# Designing a minibinder against FhuF

The target is the siderophore-iron reductase FhuF from Pseudomonadales.

Target sequence: MLSRVYTGPLEGIAPVRVPVPTDCETLCASDLLDPQTLTSLLNRFGGSYPGGDRRAVASLWSKWHLSNVLAHGLAANLLLERELPLALEETRIELSPEGYTVGLCLQNEGILLTSGNAQQRFERIIDRHLEPLIRALSDWSGAAPRVFWSNAGNYFEYFAQALQTHPLALAHTNAPALEILETRVLANGKRNPLYKPVRYQPMANGAQRVRQLCCLRYLLPTVQYCENCPLTCLKSNKKPASH

Starting binder: QRNFSLRELYNILFHHKIIAGGVSEENKEELRELLKKLRKMSEEERQKYAKENPDELQSLYNRMMFGSDEEQQ

All structures and binding effects here are computed predictions, and none is an experimental measurement.

## The central loop and helix 4

The first mutant is A20G/F66K. Binder loop residue A20 rests against target E227, while F66, in helix 4, lies against target S48 and Y49. The mutant ranks higher and becomes the running best. G20 makes a backbone hydrogen bond to target R217, and K66 loses Y49 but keeps S48 and a backbone bond to target T222. Glycine may let the loop settle more comfortably, though either substitution could be responsible.

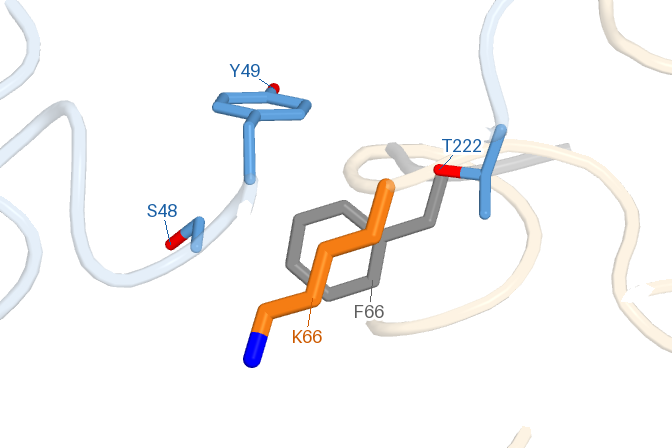
F66K beside target S48, Y49 and T222, with the old side chain gray, the new one orange and target residues blue. Throughout, dashed lines are the polar contacts of just the one model drawn; the text counts only contacts that most of the models share.

In I12F/Y61K, the binder's I12, in helix 1, only grazes target W64 and Y100, while Y61, in helix 4, hydrogen-bonds to target E98 and packs against E98 and Y100. Predicted affinity is far lower. F12 reaches both aromatics and K61 forms a salt bridge with E98, but the tyrosine's packing is gone. A charge pair may be a poor substitute for that ring.

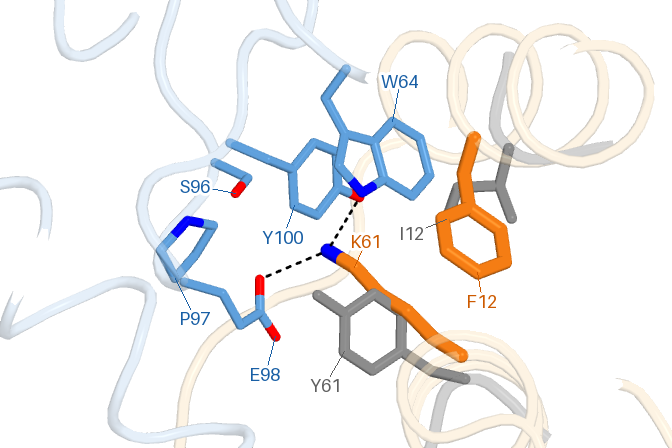
Y61K and I12F with target W64, E98 and Y100.

K28L/Q72V changes helix 2 and the binder's tail, where the old residues just brush target E227 and P221, respectively. It ranks about level with the running best and is not kept. Neither new side chain finds a steady contact, suggesting that these positions contribute little.

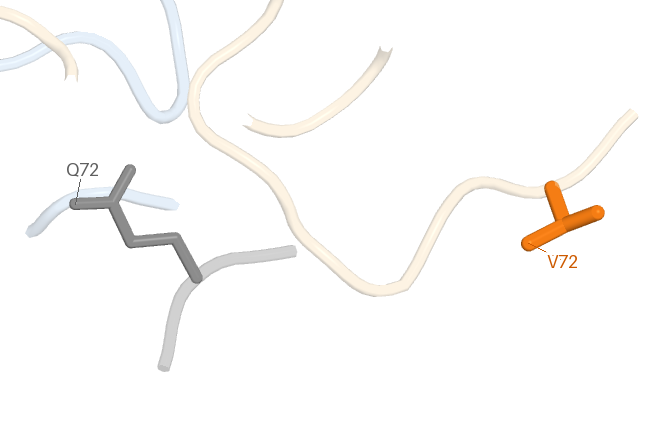
Q72V, with the old binder laid onto the new pose and no target residue close enough to draw.

## Helix 1 and its neighbors

Next comes H15F/G21E. In helix 1, H15 sits against target W64, S67 and N68 and hydrogen-bonds to S67, while the loop's G21 bonds to target R217 through its backbone. This mutant scores above the running best and replaces it. F15 gives up the hydrogen bond but retains the packing and adds target I13. E21 forms salt bridges with target K63 and R217. Both seem well matched, a ring beside a tryptophan and an acid between basic residues, and their contributions cannot be separated.

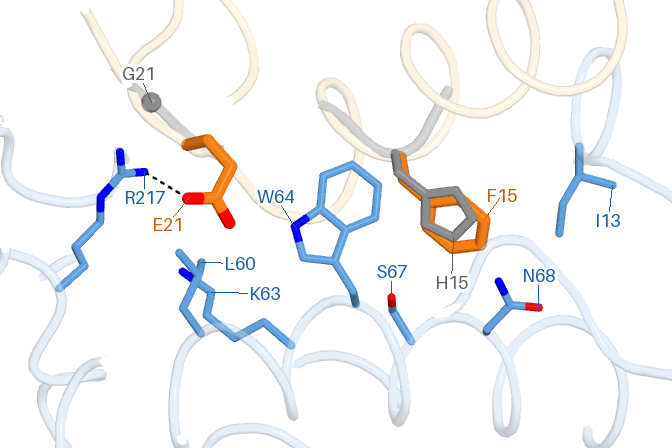
H15F and G21E among target I13, K63, W64, S67, N68 and R217.

I12K/K66I replaces the isoleucine at the edge of target W64 and Y100, and the lysine that meets target S48 and T222. It is predicted to bind much more weakly. K12 lies against W64, I66 trades its old partners for target L60, and binder E21 loses its salt bridge to target R217. Those losses could explain the drop, as could a charge in a greasy spot.

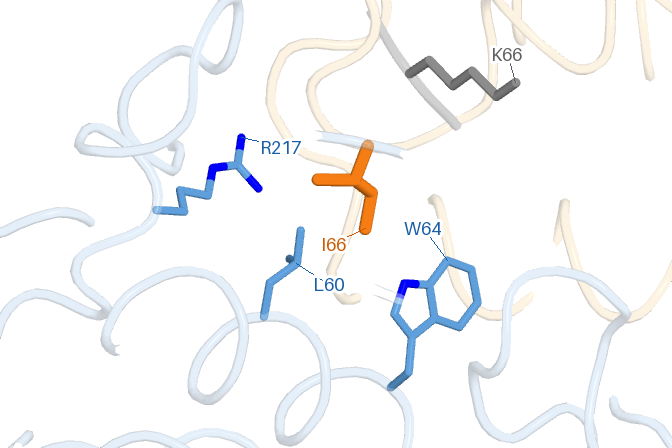
K66I near target L60, W64 and R217, with the old binder laid onto the new pose.

R7W/E21D alters two charged residues. R7, in helix 1, forms a salt bridge with target E94 and a hydrogen bond to the backbone of target P15, while E21 pairs with target K63 and R217. The mutant ranks far lower. D21 preserves the glutamate's contacts, but W7 only packs against target I13, A14 and P15. Losing the arginine's polar bonds is the likelier cause.

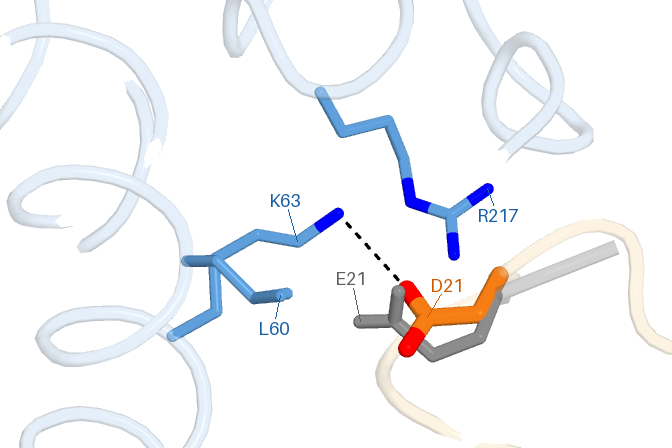
E21D with target L60, K63 and R217.

In N11D/G67M, helix 1 residue N11 hydrogen-bonds to the backbones of target A14 and V102, and G67, just past helix 4, skims target T222. The pair scores far below the running best. No reliable pose emerges, so any explanation is tentative, but aspartate cannot donate hydrogen bonds as asparagine does and may leave a charge buried.

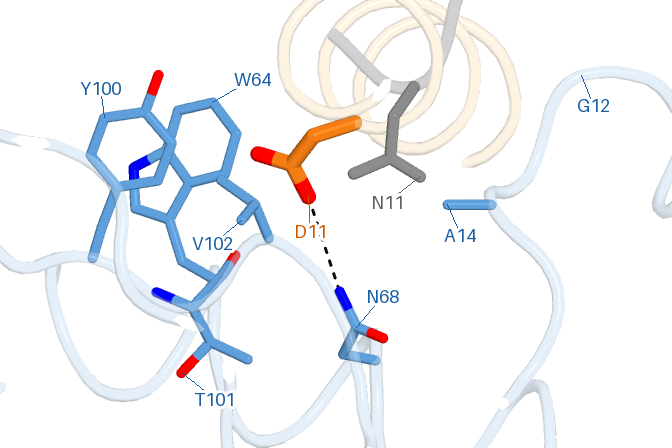
N11D and its surroundings, including target G12, A14 and V102.

## Around target E227 and Y100

G20H/M65L changes a glycine whose backbone now bonds to that of target E227, and a helix 4 methionine lying against target W64 and Y100. Predicted affinity is lower. H20 hydrogen-bonds to target R217 and L65 still meets both aromatics, but the pose shifts, and binder R7 and E21 lose their hydrogen bonds to target P15 and R217, respectively. The loop may have trouble accommodating a side chain at 20.

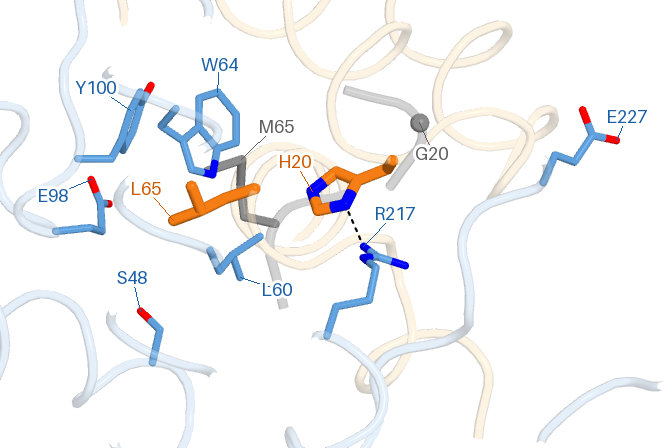
M65L and G20H with target W64, E98, Y100, R217 and E227.

F15L/Y61F swaps the ring touching target I13, W64, S67 and N68, and removes the hydroxyl that bonds to target E98. This mutant also ranks lower. L15 reaches only W64, while F61 still packs against E98 and target Y100 without the hydrogen bond. Either loss could account for the result.

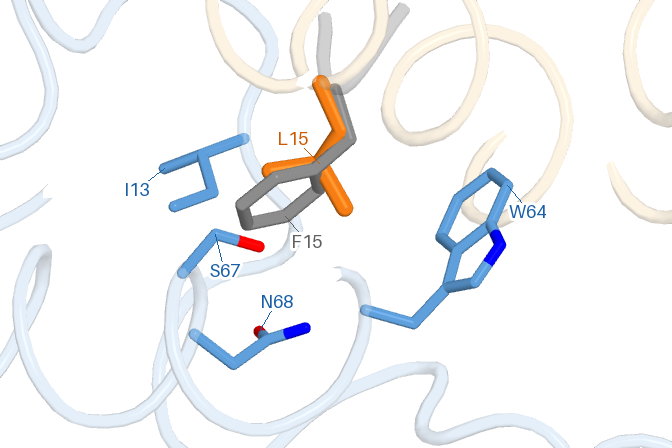
F15L with target I13, W64, S67 and N68.

G20A/Y61E restores the starting alanine beside target E227 and replaces the tyrosine on target E98 and Y100. It is predicted to bind far more weakly, and its placement on the target is uncertain. Alanine was compatible with a defined pose in the starting design, so suspicion falls on E61, which would put a negative charge next to E98.

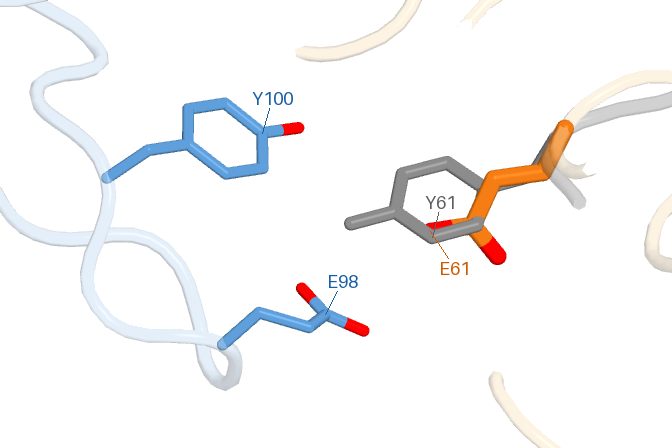
Y61E beside target E98 and Y100.

## The middle of helix 1 and outlying positions

N11A/V23T removes the asparagine bonded to the backbones of target A14 and V102, and changes a loop valine with no lasting target contact. Predicted affinity is higher, making this the new running best. A11 touches the target only lightly, and T23 has no steady partner. Binder F15 gives up target I13, S67 and N68 for K63, while binder R7 packs against target E94 and binder I19 against target Y158. A small residue at 11 may let the helix seat better, though the threonine could also contribute.

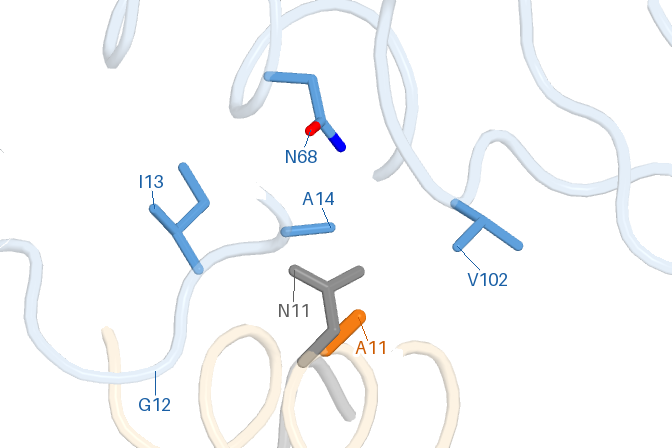
N11A among target G12, I13, A14, N68 and V102.

I12L/H16F changes two helix 1 residues on the fringe of target W64. It scores below the running best. Both new side chains pack against the tryptophan, but binder I18 comes away from target Y155 and binder I19 from target R209. Extra contact here may come at the loop's expense. All the replacements tried for I12 gain packing on W64 in mutants that rank lower, although none is tested alone.

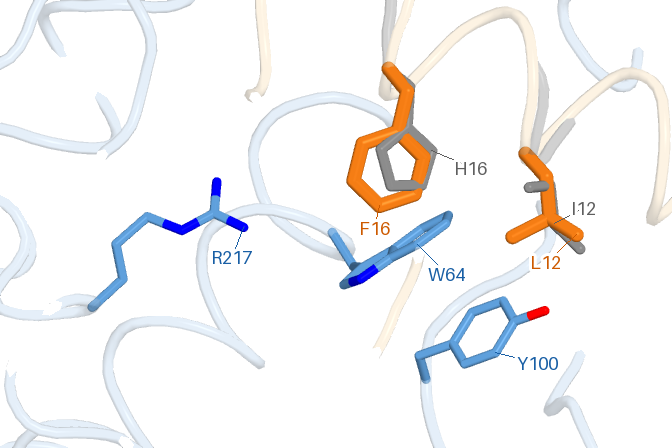
I12L and H16F near target W64, Y100 and R217.

S24T/M64A involves a loop serine and a helix 4 methionine, neither in steady contact with the target. Predicted affinity is much lower. The replacements make no steady contact either, and the small changes elsewhere do not explain the drop. One possibility is that these residues support the binder's own fold.

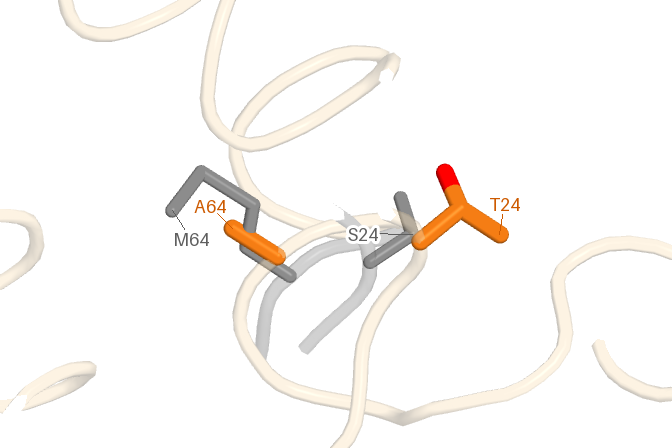
S24T and M64A, with no target residue close enough to draw.

## The loop at target Y155, Y158 and F159

In I18F/I19L, the binder's I18 nestles against target Y155, Y158 and F159, and I19 against target Y158 and R209. The ranking is essentially unchanged, so the running best stays. L19 takes over the aromatic cluster, while F18 makes a backbone hydrogen bond to Y158. The patch seems to accept an aliphatic side chain from either position.

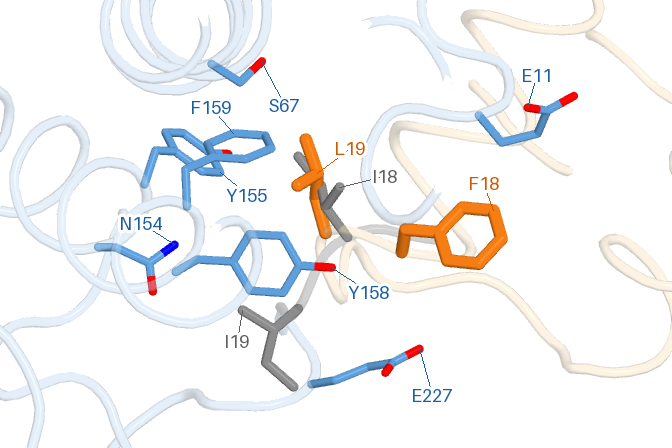
I19L and I18F with target Y155, Y158 and F159.

A11L/G20W enlarges two small residues, A11 in light contact with target A14 and V102, and G20 now just skirting target R217 and E227. The mutant ranks far lower. L11 packs against target I13 and V102, and W20 against target Y158, R209 and E227, but binder I18 loses target Y155 and binder I19 loses R209. The added bulk probably disturbs a close fit at one or both sites.

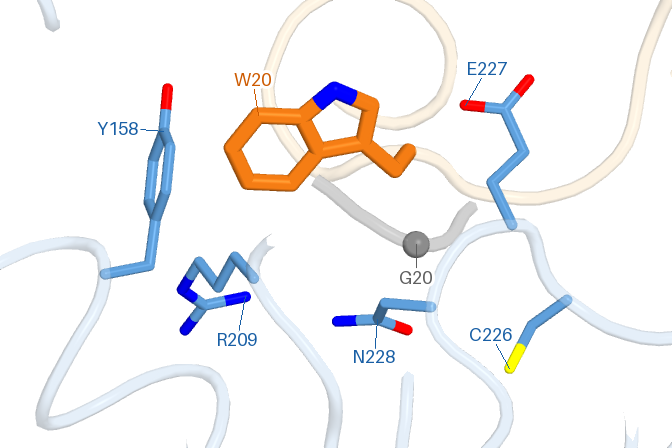
G20W among target Y158, R209, C226, E227 and N228.

K17A/Y61N changes a helix 1 lysine that grazes target E11, along with the tyrosine held against target E98 and Y100. It is predicted to bind much more weakly. A17 has no steady contact, N61 loses E98 and hardly reaches Y100, and the pose shifts. Since K17 touched so little, the missing tyrosine is the more plausible cause.

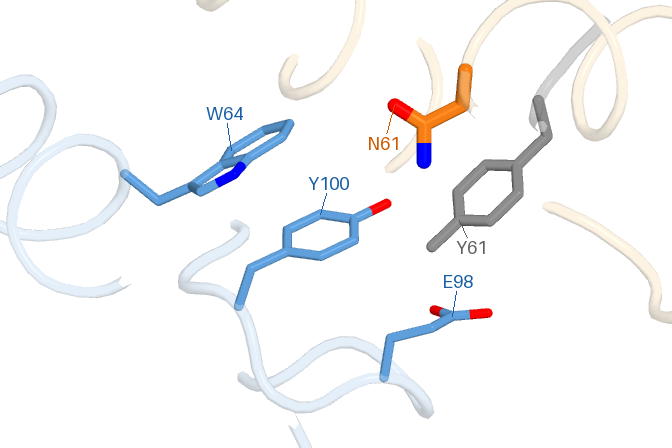
Y61N with target W64, E98 and Y100.

## What the target wants

The best design overall carries N11A/H15F/A20G/G21E/V23T/F66K. It ranks far above the start and has a confidently predicted interface.

Final binder: QRNFSLRELYAILFFHKIIGEGTSEENKEELRELLKKLRKMSEEERQKYAKENPDELQSLYNRMMKGSDEEQQ

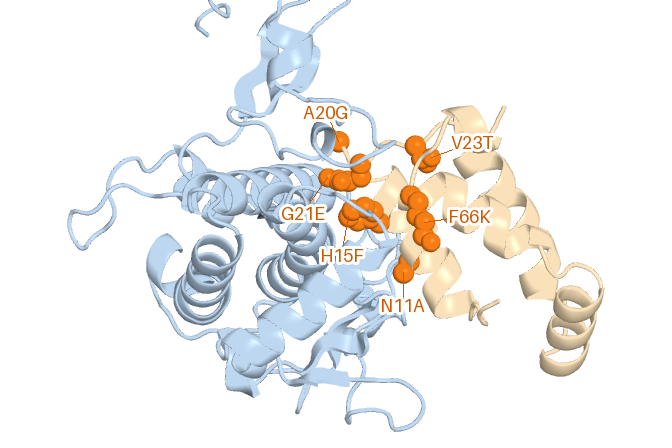
The final complex, with the target pale blue, the binder pale orange and side chains that differ from the start shown as orange spheres.

The predictions favor a hydrophobic center, with binder F14 on target L10, I13 and F159, binder F15 and M65 on target W64, and aliphatic residues at 18 and 19 covering target Y155, Y158 and F159.

Around it, they favor matched polar groups: arginine at 7 for target E94, glutamate at 21 for target K63 and R217, and tyrosine at 61, whose ring and hydroxyl suit target Y100 and E98. Every mutant replacing that tyrosine ranks lower. Lysine at 66 is preferred beside target S48 and T222. Binder R2 pairs with target E98 and binder E8 bonds to target Y100, though neither is varied.

Small residues are favored at 11 and 20, namely alanine and glycine. Because the substitutions come in pairs, these preferences are inferences, but the predictions argue against bulk at either site, an acid at 11 or 61, replacing I12 to gain contact, and assuming that a residue away from the target is free to change.